A binder to this site on the GreA/GreB family elongation factor from Desulfovibrionaceae had to cover exposed aliphatic and aromatic side chains, spread over strands and a short helical stretch, while also accommodating the charged and polar groups around them. All structures and outcomes described here were computed, and none was confirmed by experiment.

Target sequence: MNNAPAITITAQDAERLESLLDSLSPDAFPQLEVLERELERAIIVEPDKIPPTVVTMNSVVRFKLRPSGAVHRLKLVYPRHSAAEGETVSILAPVGSALLGLAEGDEITWPNASGGTLQLVVDHIEYQPERSGNFEL

Starting design, a 75-residue minibinder: SEREREERRIDALLVNLYFYWASGEDVRAFLSELSPEQLEKVRENFDDFLKKMDPEEAKEFKEEFEKELEKVLNQ

A model of the two together, with the target as the first chain:
């Protein structure tokens, strides 16, 4: 079913994500198996080698939703107790797990509950820790 | 500004809610995790968010949201 190209992730993100997912029960959230498969086939690079246009953990991503063209901005984060600061999405949430490893211009498509489709297009990565030289997040 | 940050926080909640619904995930579970203040902000801004959607999709999303919100509020 999934014919998409392998995503590219940093070795640091891969290690942390593998540790996180190993700590969860097999049915912790519906996307768990899909995310595990994506990580399993991912192209792993060192943090200083990740292209600056690829979504990594803690990136701030601007994306468009179609058909509306609405623009949204979210920071992709590891799970935490509260989203009190807003503007974040957990890697465990549906949109969060889908964003990891996408590049500017990439799009993903979801079937919605009504049988139609939602398209998400990565417009711009406003902040990528690796691009900014921050390898200690 | 603080107003702009608050609008983005509310938008993020609505986007997450939308993706839970669109992906067939448990909308009630998501709503149950929100504080009463967050839930009220989502409710107050829901119709404005719907204006950006296809009308048929918006109708179905609204029906599911109202159904699940009622369950959360009755706890």
């Amino acid at each position: 079913m999934n014919n998409a190209p392998a995503i590219t992730i940093t070795a640091q993100d891969a290690e942390r994500l593998e540790s996180l997912l190993d700590s969860l029960s097999p049915d912790a959230f519906p996307q768990l198996e899909v995310l595990e498969r994506e990580l399993e086939r991912a192209i792993i690079v060192e943090p200083d080698k990740i292209p600056p246009t690829v979504v990594t953990m803690n990136s701030v991503v601007r994306f468009k939703l179609r058909p509306s063209g609405a623009v949204h901005r979210l920071k992709l984060v590891y799970p935490r107790h509260s989203a009190a600061e807003g503007e974040t999405v957990s890697i465990l949430a549906p949109v969060g797990s889908a964003l990891l490893g996408l590049a500017e211009g990439d799009e993903i498509t979801w079937p919605n509950a009504s049988g139609g489709t939602l398209q998400l297009v990565v417009d711009h990565i406003e902040y990528q820790p690796e691009r900014s030289g921050n390898f200690e997040l | 500004s603080e107003r702009e940050r608050e609008e983005r926080r509310i938008d993020a909640l609505l986007v997450n809610l939308y993706f839970y619904w669109a992906s067939g995930e448990d909308v009630r579970a998501f709503l149950s995790e929100l504080s009463p203040e967050q839930l009220e902000k989502v409710r107050e801004n829901f119709d404005d968010f719907l204006k950006k959607m296809d009308p048929e999709e918006a109708k179905e999303f609204k029906e599911e949201f109202e159904k699940e919100l009622e369950k959360v509020l009755n706890q």

The binder met the site mainly through its first helix. Each step altered the template, meaning the best design up to that point, and was compared with it.

S23M, the first step, was predicted to be about equivalent to the template. In the first helix, binder S23 lay against target P94, and methionine kept that contact while reaching target W110. The added nonpolar contact brought no evident gain, and serine stayed.

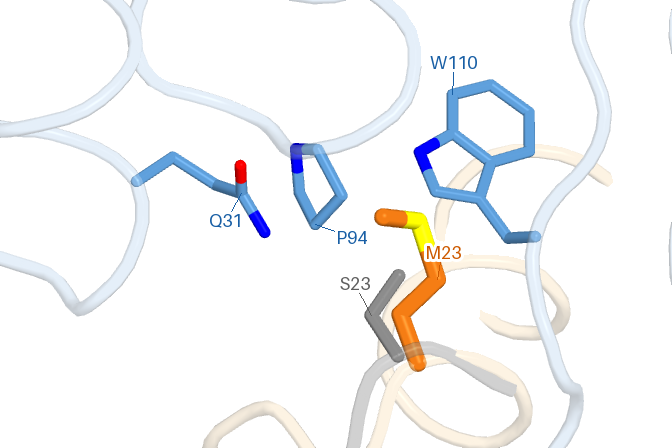
S23M beside target Q31, P94 and W110, with the old side chain in gray, the new one in orange and target residues in blue. Here and below, any dashes link polar atoms that lie close in one sampled model; the text counts only contacts that most of the models share.

With K52A, the modelled interface was likely equal to the template's. Binder K52, in a loop, formed a hydrogen bond to target S68 through its backbone, and alanine preserved it. The lysine side chain therefore seemed to contribute little, and the change was not adopted.

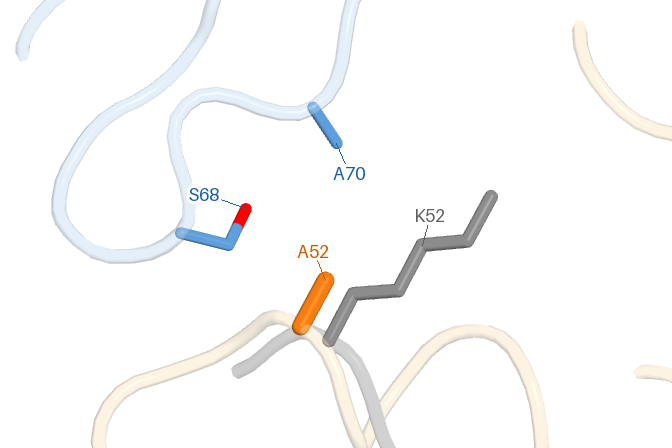
K52A with target S68 and A70.

K52R made for a worse predicted binder. The variant could not be placed reliably on the target, so the fate of the bond to S68 was unknown. Since arginine retained the charge and alanine had been tolerated, the bulky guanidinium group may have been the difficulty.

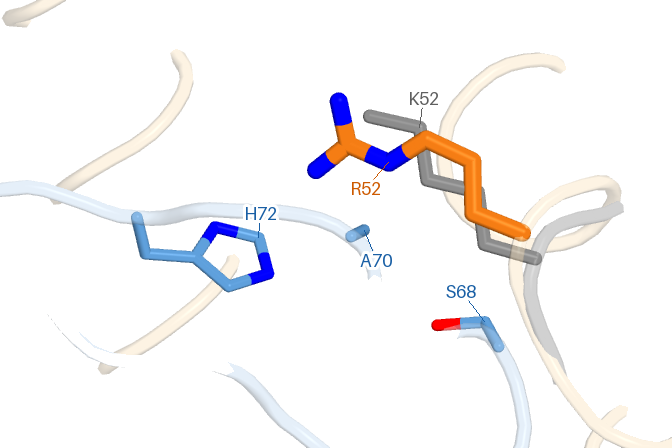
K52R with target S68, A70 and H72.

F19I weakened predicted binding. Binder F19, in the first helix, sat among target L65, V95, W110 and L118, and with isoleucine no dependable binding geometry emerged. A shorter, branched side chain probably could not span this hydrophobic cluster as the flat ring did.

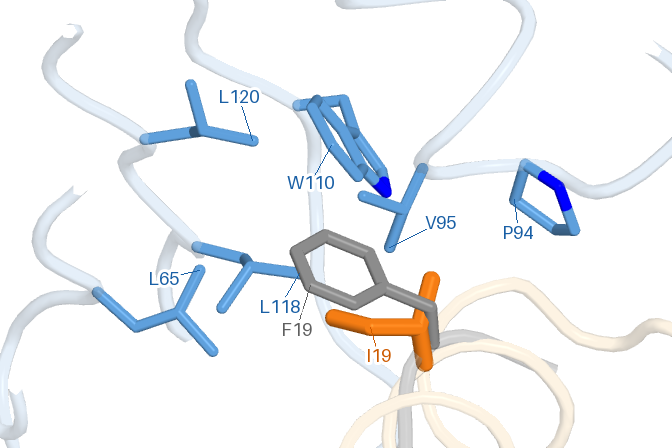
F19I amid target L65, P94, V95, W110, L118 and L120.

Compared with the template, S23V was computed to bind about equally well. Like methionine, valine added target W110 to the existing contact with P94. The position accepted nonpolar side chains of different shapes without clear benefit, and the template was retained.

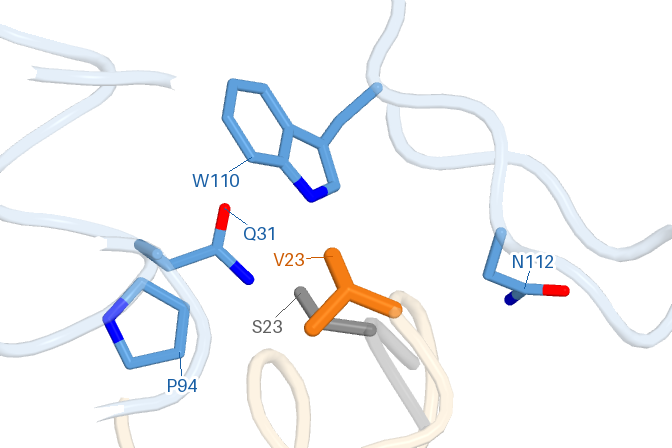
S23V near target Q31, P94, W110 and N112.

For K52P, the predicted interface was likely better than the template's. Proline rested against target S68 in place of the backbone hydrogen bond, and binder N16 gained a contact with target V89. Because proline restricts backbone rotation, it may have held the loop in a favorable shape that lysine, alanine and arginine could not enforce. K52P was carried forward.

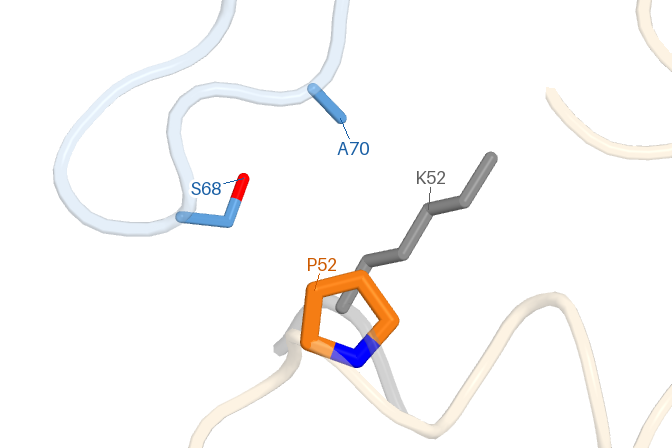
K52P alongside target S68 and A70.

E57T yielded a poorer binder in the prediction. Binder E57, in the fourth helix, had lain against target N112, whereas the threonine variant had no trustworthy placement. The shorter side chain may have lacked the necessary reach, or its branching may have disturbed the helix.

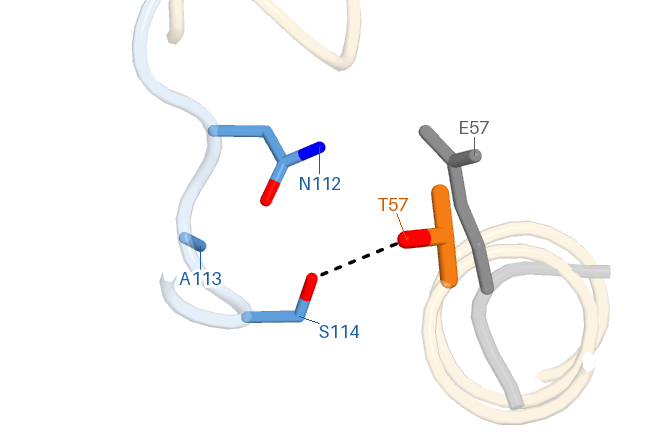
E57T near target N112, A113 and S114.

R8E/E25I lowered the expected binding strength. Binder R8, early in the first helix, had formed a salt bridge with target E87 while lying near the like charge of target R73. Glutamate reversed this arrangement, pairing with R73 but approaching E87. In the loop after that helix, binder I25 kept the contacts of E25 with target P30 and P94 but could not reproduce its hydrogen bond to Q31. Binder N16 also lost a hydrogen bond to the backbone of target T88. Either change could have been responsible.

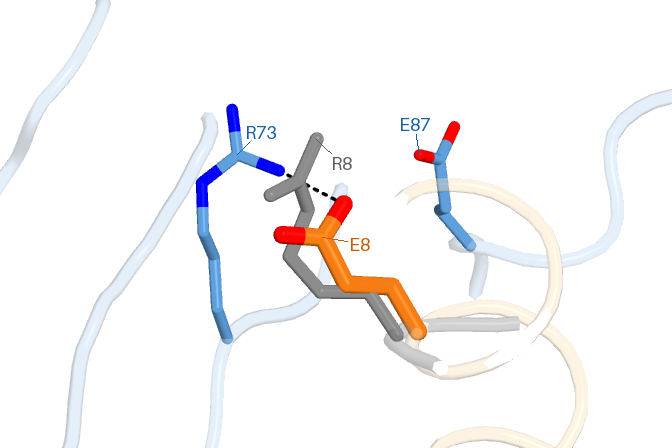
R8E with target R73 and E87.

Relative to the template, R8E/A12T was predicted to be far weaker. Its position on the target was uncertain. Binder A12, one helical turn from R8, had been packed against target E87, so both changes affected partners of the same glutamate. Threonine may have crowded that spot, although its effect could not be separated from the charge reversal.

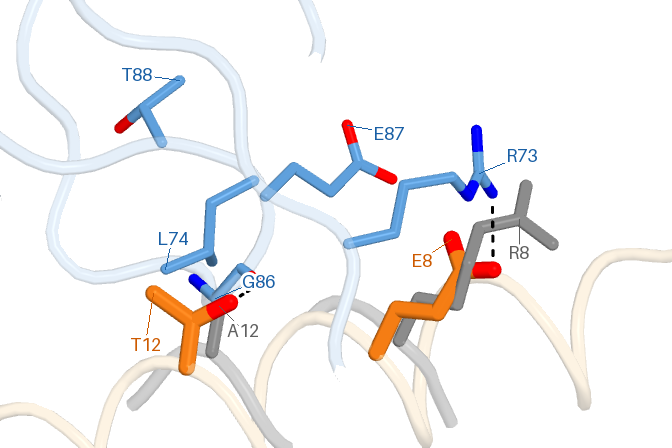
R8E/A12T with target R73, L74, G86, E87 and T88.

With A22Y, the computed interface likely improved on the template's. Binder A22, late in the first helix, had only grazed target P111. Tyrosine lay against target W110, N112 and L118 and formed hydrogen bonds to N112 and the L118 backbone, while binder V15 gained contact with target L74. An aromatic ring ending in a hydroxyl appeared well suited to this mixture of nonpolar surface and polar groups. A22Y joined K52P in the template.

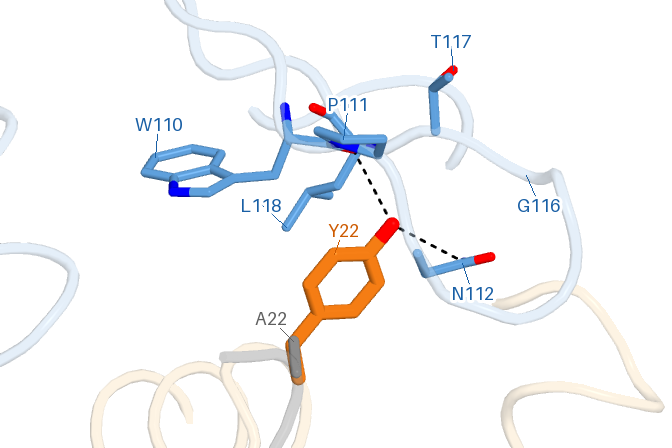
A22Y among target W110, P111, N112, G116, T117 and L118.

R9Q/Y22E made for a much worse predicted binder. No reliable complex was obtained. Binder R9, in the first helix, had touched only target G86, whereas Y22 had several partners. Exchanging its ring for a carboxylate beside target W110 and L118 was a plausible cause, but a contribution from R9Q could not be excluded.

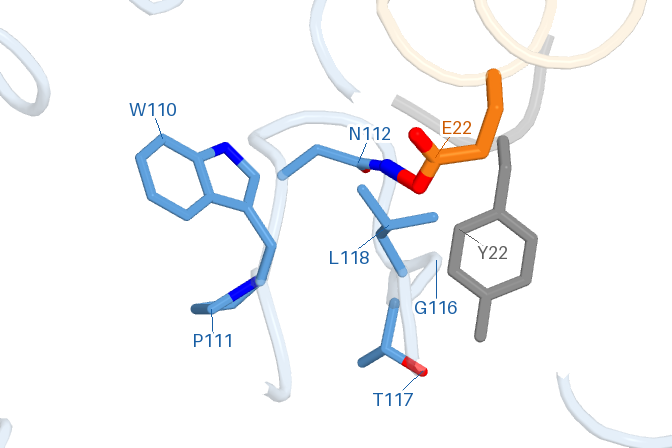
Y22E with target W110, P111, N112, G116, T117 and L118.

F19Y sharply weakened modelled binding. The variant found no convincing orientation, although it differed by a single hydroxyl. That group would probably have been buried among target L65, V95, W110 and L118 without a hydrogen-bonding partner. Together with F19I, this suggested that the cluster required both the shape and the nonpolar character of phenylalanine.

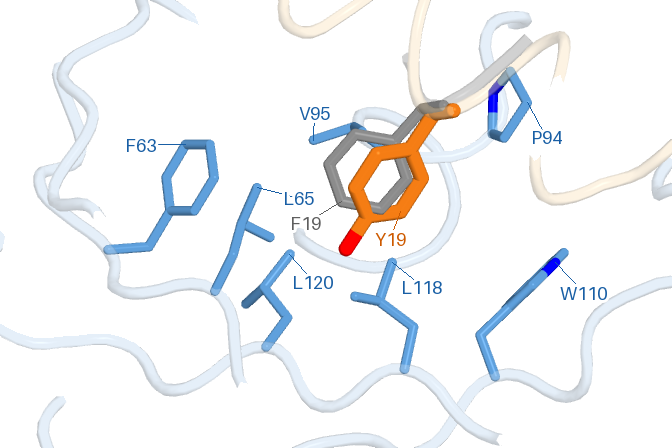
F19Y amid target F63, L65, P94, V95, W110, L118 and L120.

Set against the template, V15L was far weaker in the calculation. Leucine, in the middle of the first helix, touched the same target residues as valine: F63, H72 and L74. However, binder N16 lost target V89, and binder Y18 lost target L65. The larger side chain may have nudged the helix away from the surface, though the contacts only partly explained so large a decline.

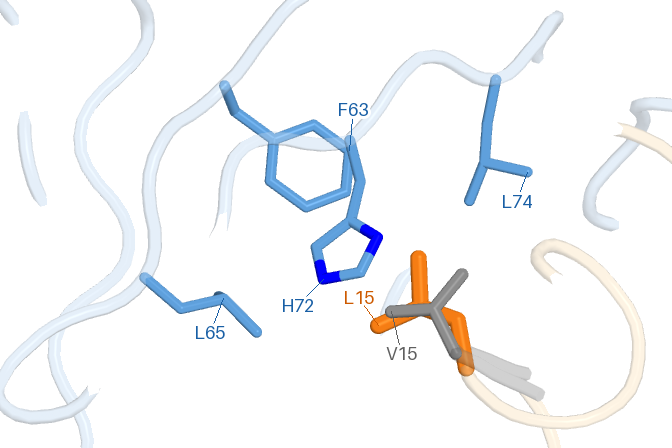
V15L with target F63, L65, H72 and L74.

For Y18H/Y20P, the predicted interface was likely much worse than the template's. Binder Y18 had covered target L65 and L118, and binder Y20 had covered A93 and P94, but the variant could not be positioned with confidence. Histidine offered a smaller, more polar ring, and proline removed a ring while probably distorting the first helix. Their separate costs remained unknown.

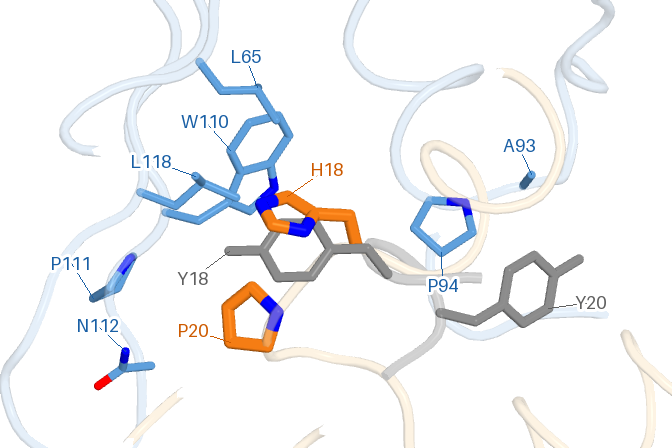
Y18H/Y20P laid onto the earlier design's pose, with target L65, A93, P94, W110 and L118 among the residues drawn.

R8K/E33K produced a binder predicted to be worse. Binder K8 still touched target E87 and stayed near the positive charge of R73, but no longer formed the salt bridge. Binder position 33, in the second helix, had no persistent target contact with either residue. The missing bridge was the more direct explanation, although the charge reversal at 33 could have acted indirectly.

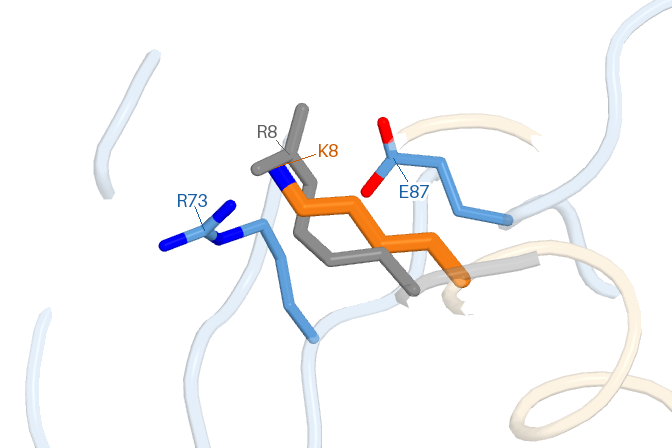
R8K with target R73 and E87.

S23M/E25Q strengthened predicted binding. Binder M23 again added target W110 to its contact with P94, while Q25 preserved the packing against target P30 and P94 and the hydrogen bond to Q31. Binder R8 gained contact with target R73, and binder Y22 ceased to pack against W110. Removing a charge beside two prolines may have helped, particularly as S23M alone had been neutral. That test had used an earlier template, however, so the gain could be assigned only to the pair, which was carried forward.

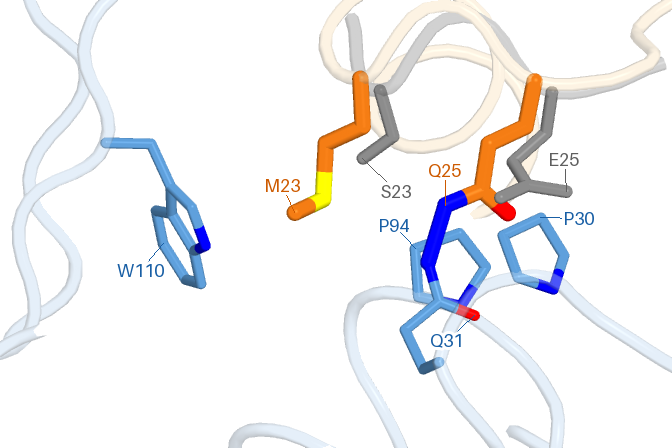
S23M/E25Q with target P30, Q31, P94 and W110.

Y22D was predicted to be far weaker than the template. Binder Y22 had been hydrogen-bonded to target N112 and the backbones of W110 and L118, and had packed against N112 and L118. The aspartate variant had no well-defined placement. A short, charged side chain presumably could neither reach those partners nor cover the leucine, consistent with the earlier result involving Y22E.

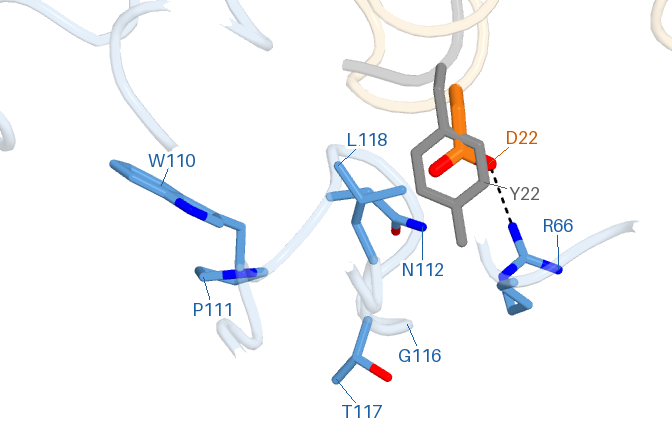
Y22D with target R66, W110, P111, N112, G116, T117 and L118.

The best design overall combined A22Y, S23M, E25Q and K52P. It was predicted to bind far better than the starting design, with a confidently modelled interface.

Final sequence: SEREREERRIDALLVNLYFYWYMGQDVRAFLSELSPEQLEKVRENFDDFLKPMDPEEAKEFKEEFEKELEKVLNQ

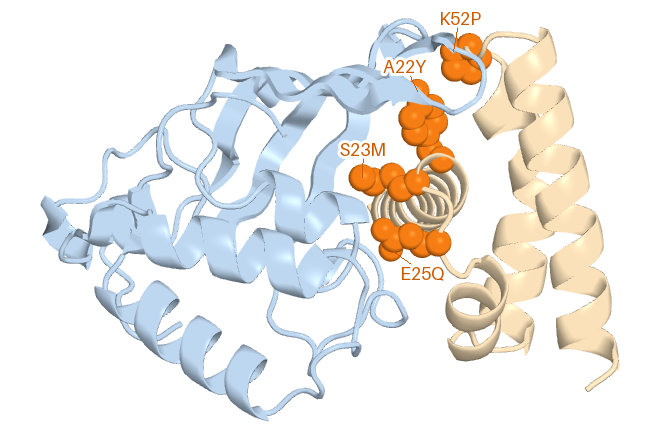
The whole final complex, with the target in pale blue, the binder in pale orange and the side chains that differ from the start as orange spheres.

For this target, the predictions favored an interface carried by the binder's first helix. At its center, they preferred phenylalanine at 19 against target L65, V95, W110 and L118, compact valine at 15 against F63, H72 and L74, and tyrosine at 22 for both packing and hydrogen bonding around N112 and L118. At the margins, they favored proline at binder position 52 beside target S68, retention of glutamate at 57, and methionine at 23 paired with glutamine at 25 near target P94. Arginine at 8, bridging to target E87, alanine at 12 and tyrosines at 18 and 20 also appeared worth keeping, although these were varied only in combinations. The predictions argued against branching or a hydroxyl at 19, extra bulk at 15, an acidic residue at 22, arginine at 52 and, more tentatively, proline within the contacting helix.